# Nanobody side chains against a Eubacteriales protein

The target is a Eubacteriales protein annotated "prokaryotic membrane lipoprotein lipid attachment site profile".

Target sequence: MSCPNCKCNKSKISNDEYEELKEYFKDEIQDYKIVDYIKDNGNHSSYVEVELEDYIVEIEDIDTDNLNLDKVIDALIRNSVK

Starting nanobody and first baseline (numbered sequentially): QVQLVETGGGLVQAGGSLRLSCVASGGTENIFLMGWFRQAPGKERDFVAGISTRRGRTYYQDSVKGRFTISRDNAKNTVYLQMNSLKPEDTAVYYCKASLMFFGENLQIELVWGRGTLVTVSS

Backbone model:
């Protein structure tokens, strides 16, 4: 089964490919935090900063309500796999 | 662009062993995870084992734990899958996979696949 009825083009990996990446990121993410900022239009917004060993990765377009590691990993994979 | 070439497949009797090799070439500096997947006739492609390139962390599907070992040489361009205590249900085409990470405006992850090598385990 491919991406079920969603219009996203970031869900084209198999369950096993997704789970491999998930296990990898569970091991490699050292921390994450929500960073708040003000857009050009004056509205407040946020992104998530993810700390890997040698890199900081920024995730836009993530729901930060009740944020946990699983949501961070899911967003990282969904937004990053081509 | 990364290319992956698998070798080591063949016919073996149950209880036997095989060692698969996967050689990566091209722009390999962005590879962060390499591993093996397999596809039996009429089935979906399944994860078998993976190894991270920086820390050497290993990951195994439960069905192969204790029987299969993934390893990587110090040159970082070759991964191996040592398959021991082989069973007929291990019969499949084994594919090498590499996961690449690129940092531009956004993080990009690209998955690259080899052509596969056939492993047949007879009873």
């Amino acid at each position: 089964m491919s991406c079920p009825n969603c219009k996203c083009n970031k869900s084209k990996i198999s369950n096993d490919e997704y789970e491999e990446l998930k296990e990898y990121f569970k091991d490699e993410i050292q921390d994450y935090k929500i960073v708040d900022y003000i857009k050009d239009n004056g509205n407040h917004s946020s992104y998530v900063e993810v700390e890997l060993e040698d890199y900081i990765v920024e995730i836009e377009d993530i729901d930060t309500d009740n944020l946990n590691l699983d949501k961070v990993i899911d967003a990282l994979i969904r937004n990053s796999v081509k | 662009q990364v290319q992956l070439v698998e070798t080591g497949g063949g016919l073996v009797q149950a209880g036997g062993s095989l060692r698969l090799s996967c050689v990566a070439s091209g722009g390999t500096e962005n590879i962060f995870l390499m591993g093996w997947f397999r596809q039996a006739p009429g089935k979906e492609r399944d994860f078998v084992a993976g190894i991270s390139t920086r820390r050497g962390r290993t990951y195994y599907q439960d069905s192969v734990k204790g029987r299969f070992t993934i390893s990587r040489d110090n040159a970082k361009n070759t991964v191996y899958l040592q398959m021991n205590s082989l069973k007929p249900e291990d019969t499949a085409v084994y594919y090498c996979k590499a996961s690449l990470m690129f940092f531009g405006e956004n993080l990009q992850i690209e998955l690259v696949w080899g052509r596969g090598t056939l492993v047949t385990v007879s009873s």

Every structure and binding effect here comes from computation, not experiment.

## Round 1

Problem: Does Arg55Lys in CDR2 improve predicted binding, or is it a liability?

Solution: Neither; it's neutral. Lysine preserves the salt bridge to target Glu28 and adds one to Glu53, so either positive side chain seems to suit these acidic neighbours. The baseline stays.

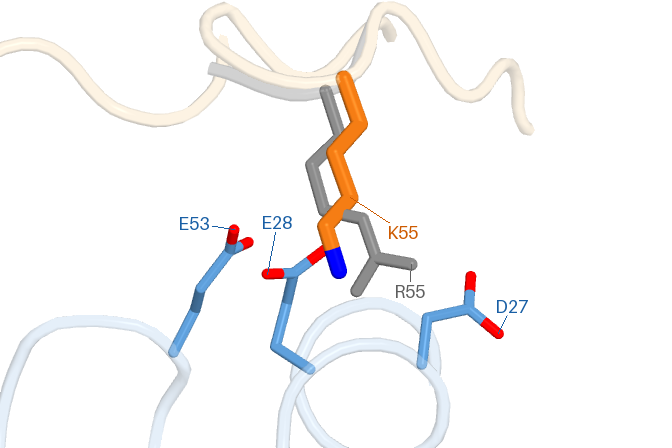
Arg55Lys near target Asp27, Glu28 and Glu53, with the old side chain gray, the new orange and target residues blue. The close-ups each come from a single predicted structure, whose polar contacts are dashed; the text goes by what most predictions agree on, which may be fewer bonds.

## Round 2

Problem: Would the CDR3 variant Leu107Asp be predicted to bind weaker than the baseline, or stronger?

Solution: Probably neither, and leucine stays. Aspartate gives up packing against target Leu76 and Ser80 but retains Val57. A new backbone hydrogen bond to target Ser80 and extra packing by binder Phe103 may compensate.

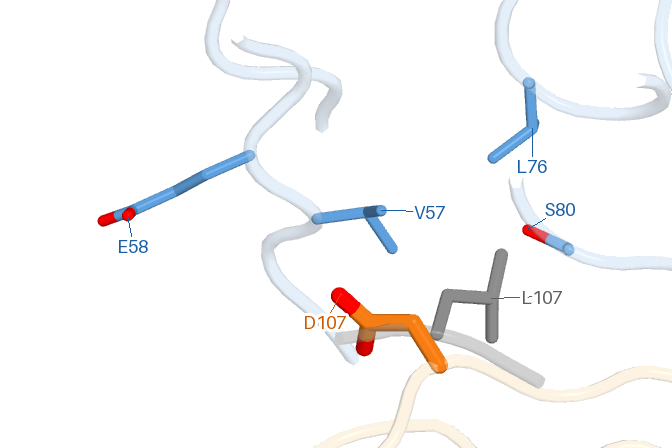
Leu107Asp near target Val57, Glu58, Leu76 and Ser80.

## Round 3

Problem: What is the net predicted effect on binding of Ile109Tyr in CDR3?

Solution: A net loss, so isoleucine stays. Tyrosine reaches target Ile13 and Leu21 but loses Phe25 and the backbone bond to Lys82. The pose shifts and binder Phe37 leaves target Asp16 and Glu17, suggesting that the ring is too bulky here.

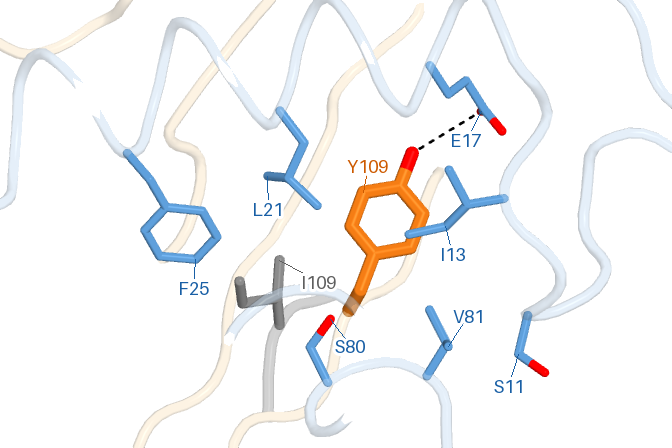
Ile109Tyr near target Ser11, Ile13, Glu17, Leu21, Phe25, Ser80 and Val81.

## Round 4

Problem: How does predicted affinity change with Leu107Tyr and Ile109Leu together?

Solution: It holds steady, and neither is kept. Tyr107 retains leucine's packing partners and hydrogen-bonds to the backbone of target Leu76. Leu109 keeps target Ser80 and Val81 but loses Phe25 and the Lys82 backbone bond. The effects may offset each other.

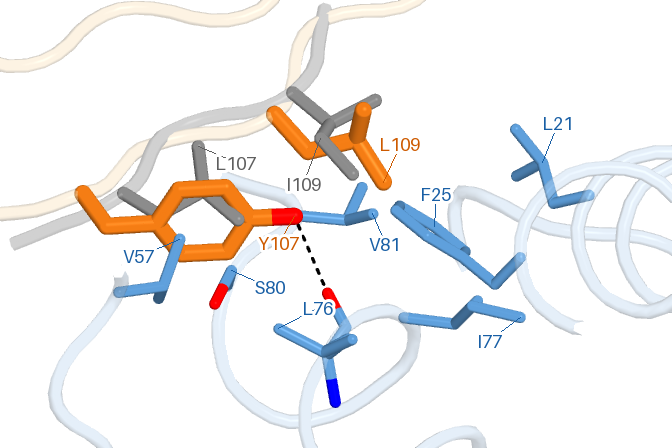
Leu107Tyr and Ile109Leu near target Leu21, Phe25, Val57, Leu76, Ile77, Ser80 and Val81.

## Round 5

Problem: Were the binder to carry Lys97Ser in CDR3, how would it fare in prediction?

Solution: Likely on par with the baseline, which stands. Lysine's salt bridge to target Glu20 disappears, and serine makes no lasting contact. The bridge apparently contributes little, perhaps because burying charges offsets their attraction.

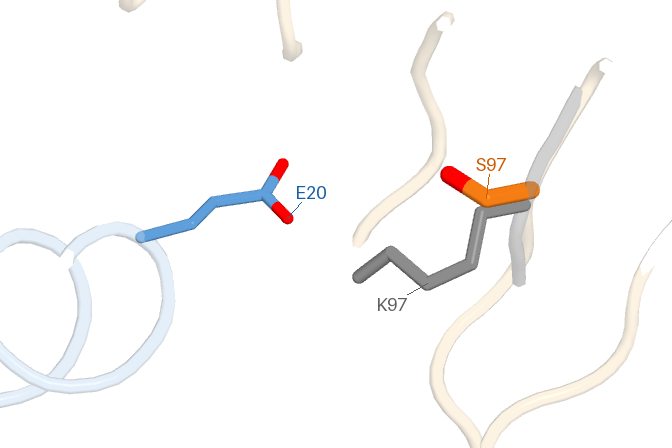
Lys97Ser beside target Glu20.

## Round 6

Problem: Is Met101Leu in CDR3 a predicted improvement or a liability?

Solution: A liability, so methionine stays. It packs against target Phe25, whereas leucine finds no stable partner. The shorter, branched side chain probably cannot reach the ring as well.

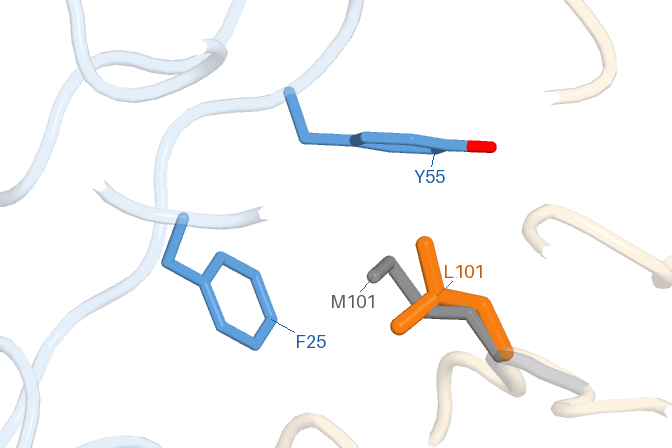
Met101Leu near target Phe25 and Tyr55.

## Round 7

Problem: Would the CDR2 variant Arg54Lys be expected to bind weaker or stronger?

Solution: Stronger, most likely, and it becomes the baseline. Both side chains form a salt bridge with target Asp54, so the contacts leave the gain unexplained.

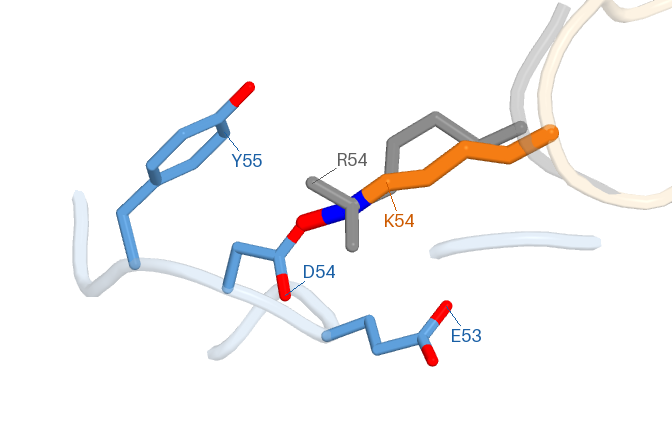
Arg54Lys near target Glu53, Asp54 and Tyr55.

## Round 8

Problem: What net effect on binding is predicted for Leu33Arg in CDR1 with Gln108Asn in CDR3?

Solution: A large loss; both are discarded. In the baseline, Leu33 packs against target Glu20 and Tyr24, and Gln108 lies by target Lys82. The variant cannot be placed reliably. A long, charged arginine may fit poorly against the helix, but the swaps cannot be separated.

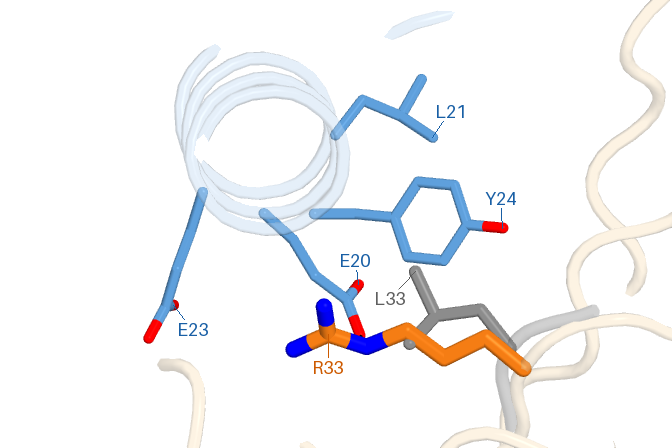
Leu33Arg near target Glu20, Leu21, Glu23 and Tyr24.

## Round 9

Problem: What happens to predicted affinity with Ser52Asp in CDR2?

Solution: It barely moves, and serine stays. Aspartate keeps the packing against target Tyr24 but brings negative charge near Glu28. A new salt bridge from binder Arg55 to target Glu53 may balance the repulsion.

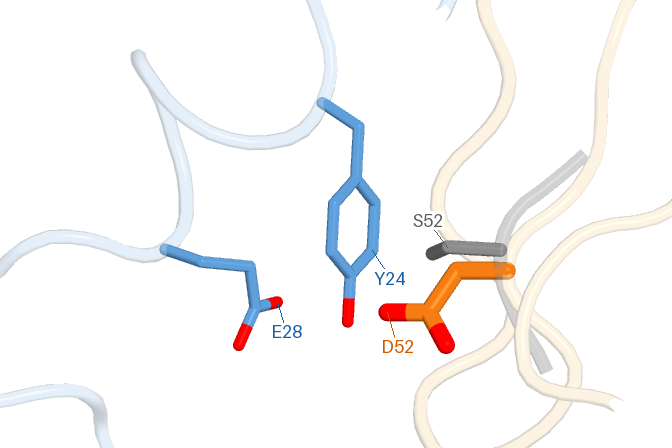
Ser52Asp near target Tyr24 and Glu28.

## Round 10

Problem: With Arg55Lys and, in CDR3, Leu111Phe, how would the binder fare in prediction?

Solution: Likely better, and both enter the baseline. Leu111 packs only against target Glu17, while phenylalanine also covers hydrophobic Ile13, Leu21 and Val81. Lys55 bridges target Glu28 and Glu53. Binder Arg45 now engages target Ser14, Asp16 and Glu17, and binder Asp46 no longer sits near the like-charged Asp16.

Arg55Lys was neutral earlier, which points to the ring, although Leu111Phe is never tested alone.

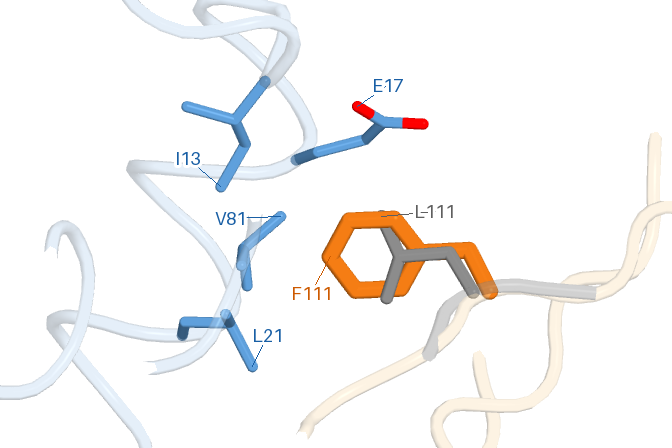
Leu111Phe near target Ile13, Glu17, Leu21 and Val81.

## Round 11

Problem: Does Phe32Leu in CDR1 help or hinder predicted binding?

Solution: It helps and joins the baseline. Phenylalanine packs against target Leu21 and Tyr24, while leucine only grazes Tyr24. However, binder Met101 gains target Tyr24, and binder Phe103 gains target Leu52 and Val57. Leucine's particular shape may let CDR3 settle more closely.

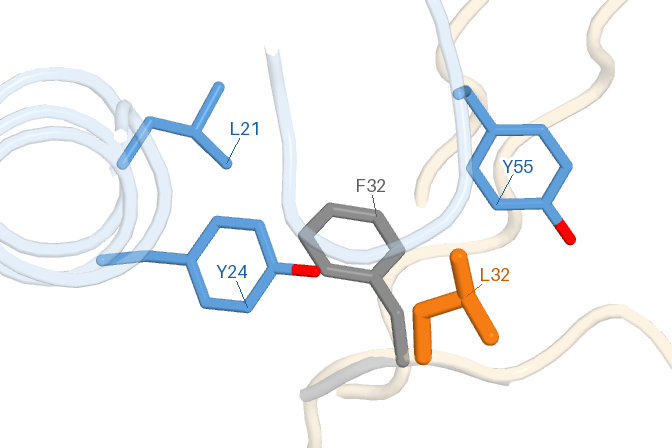
Phe32Leu near target Leu21, Tyr24 and Tyr55.

## Round 12

Problem: Is the CDR3 variant Ser99Ile predicted to bind weaker or stronger?

Solution: Weaker, most likely, so serine stays. It only brushes target Glu20 and Leu21, whereas isoleucine packs against Leu21. The added bulk may displace the framework: binder Arg45 loses its hydrogen bond to target Ser14, and binder Asp46 again approaches target Asp16.

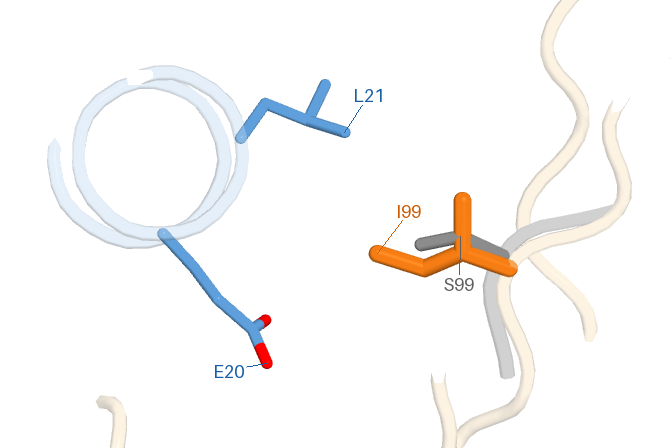
Ser99Ile near target Glu20 and Leu21.

## Round 13

Problem: What is the net predicted effect of Tyr59Trp in CDR2 with Ile109Thr?

Solution: A large loss in binding; neither is kept. Trp59 retains target Tyr24 and Asp27 but loses Glu23. Thr109 adds a hydrogen bond to target Ser80 but abandons Leu21 and Phe25. Lost hydrophobic packing is a plausible cause, though either swap could be responsible.

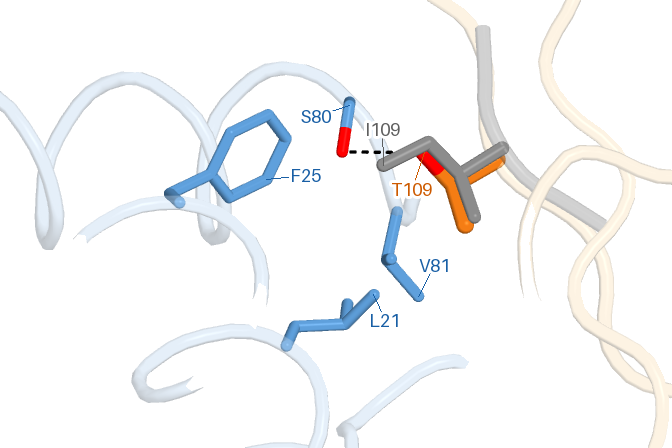
Ile109Thr near target Leu21, Phe25, Ser80 and Val81.

## Round 14

Problem: How does predicted affinity respond to Leu32Ile?

Solution: It falls sharply, and leucine stays. Isoleucine packs more fully against target Tyr24, but binder Met101 loses that ring and binder Leu107 loses its backbone bond to target Ser80. Branching nearer the backbone may unsettle CDR3, so smaller size alone does not account for leucine's advantage over phenylalanine.

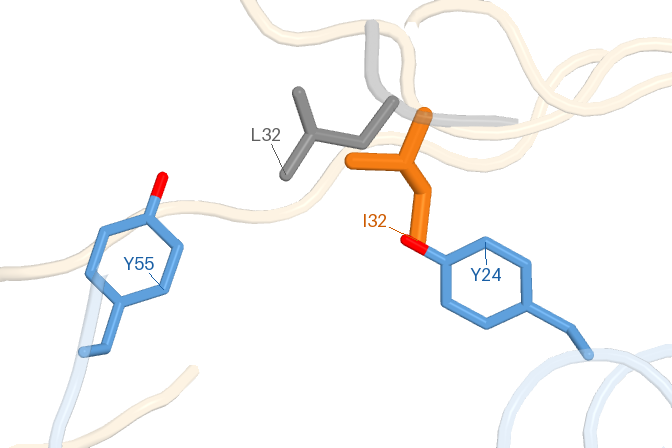
Leu32Ile near target Tyr24 and Tyr55.

## Round 15

Problem: How would a binder carrying Gln108Leu fare in prediction?

Solution: Likely on par with the baseline, which is unchanged. Glutamine skims target Ser80 and Lys82, while leucine packs against Lys82. This contact with the target's last residue seems to matter little.

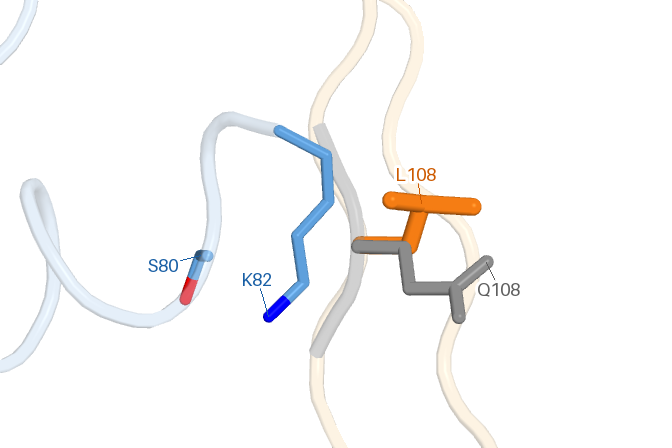
Gln108Leu near target Ser80 and Lys82.

## Round 16

Problem: Do Leu33Ile and Met101Leu together improve predicted binding, or are they a liability?

Solution: They are a serious liability and are dropped. Ile33 keeps target Glu20 but trades Tyr24 for Leu21. Leu101 loses target Phe25 and scarcely meets Tyr24. Reduced packing on these rings probably hurts. Met101Leu was unfavorable alone, but Leu33Ile's share is unknown.

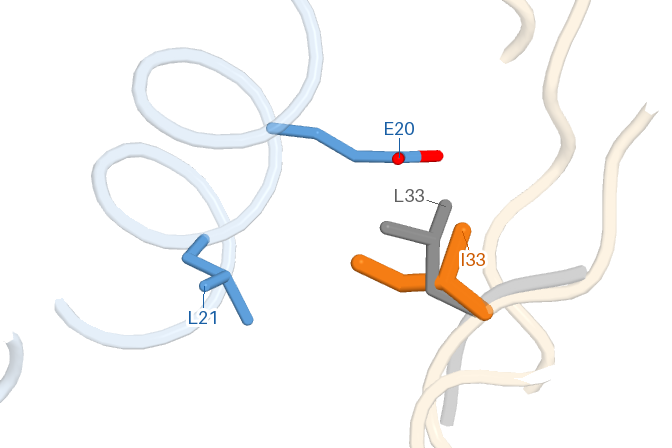
Leu33Ile near target Glu20 and Leu21, with the old binder laid onto the new pose.

## Round 17

Problem: Would Tyr59His with Phe111Arg give weaker or stronger predicted binding?

Solution: Weaker, most likely, so the baseline stands. His59 hydrogen-bonds to target Asp27 but loses Tyr24. Arg111 forms a salt bridge with target Glu17 and bonds to the Lys12 backbone, while losing Ile13 and Leu21. Binder Arg45 also releases target Ser14 and Asp16. Across the pair, new polar contacts apparently fail to repay these losses.

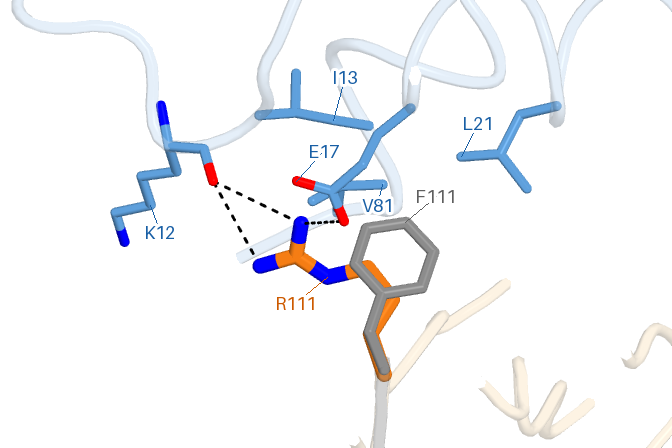
Phe111Arg near target Lys12, Ile13, Glu17, Leu21 and Val81.

## Round 18

Problem: What net effect on binding is predicted for Ser52Arg?

Solution: A net loss, so serine stays. Arginine keeps target Tyr24 and adds salt bridges to Asp27 and Glu28, but binder Tyr59 loses target Glu23. Since aspartate was tolerated here, crowding may matter more than charge.

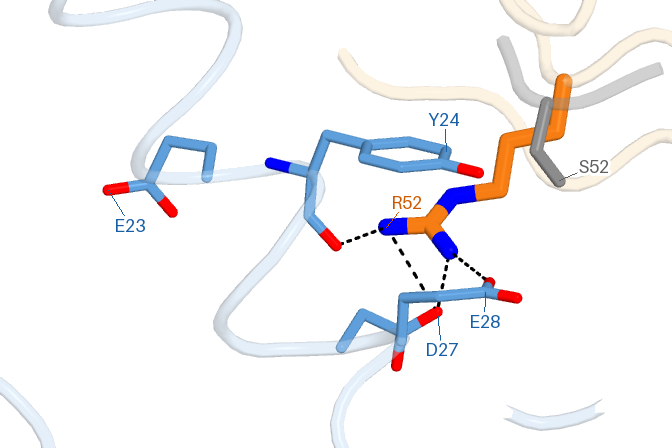
Ser52Arg near target Glu23, Tyr24, Asp27 and Glu28.

## Round 19

Problem: Describe the change in predicted affinity from Thr53Ile in CDR2.

Solution: It holds steady, and threonine stays. Neither side chain makes lasting contact with the target. Binder Lys55 regains a salt bridge to target Glu28, without evident benefit.

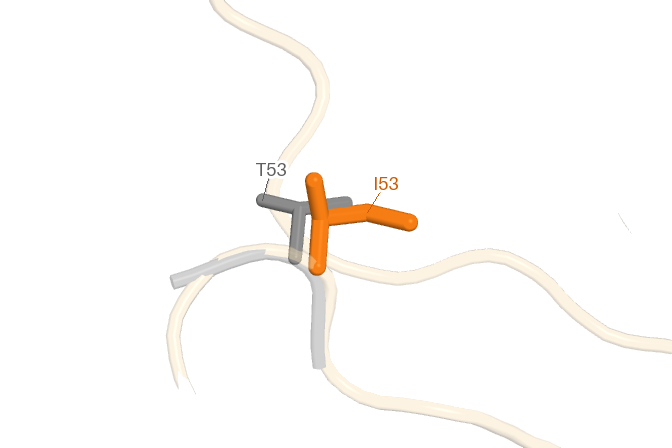
Thr53Ile, with no target residue close enough to draw.

## The resulting design

The best design is the round 11 baseline, carrying Phe32Leu, Arg54Lys, Arg55Lys and Leu111Phe. It is predicted to bind far better than the start, with a confidently modelled interface.

Final sequence: QVQLVETGGGLVQAGGSLRLSCVASGGTENILLMGWFRQAPGKERDFVAGISTKKGRTYYQDSVKGRFTISRDNAKNTVYLQMNSLKPEDTAVYYCKASLMFFGENLQIEFVWGRGTLVTVSS

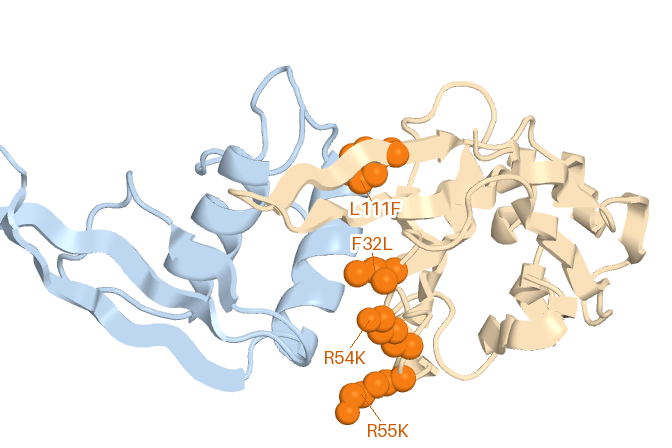
The final complex, with the target pale blue, the binder pale orange and side chains differing from the start as orange spheres.

## What this target wants

The predictions favor hydrophobic CDR3 side chains against the target's nonpolar surface. Phe111 covers target Ile13, Leu21 and Val81; Ile109 meets target Leu21 and Phe25 and pairs with the Ser80 backbone; Met101 reaches target Tyr24 and Phe25. Binder Phe103 and Leu107 extend the packing to target Val57, though position 107 tolerates aspartate.

Against the helix bearing target Tyr24, the preferred binder has Leu32, Leu33 and Tyr59, with small residues at 52 and 99. Lys54, Lys55 and framework Arg45 complement acidic target residues, but extra salt bridges do not reliably help. Binder positions 53, 97 and 108 each accept a substitute.

The predictions argue against isoleucine at 32 or 99, arginine at 52, leucine at 101 and tyrosine at 109. They also caution against trading hydrophobic packing for polar contacts at 109 and 111, although that evidence comes from paired swaps.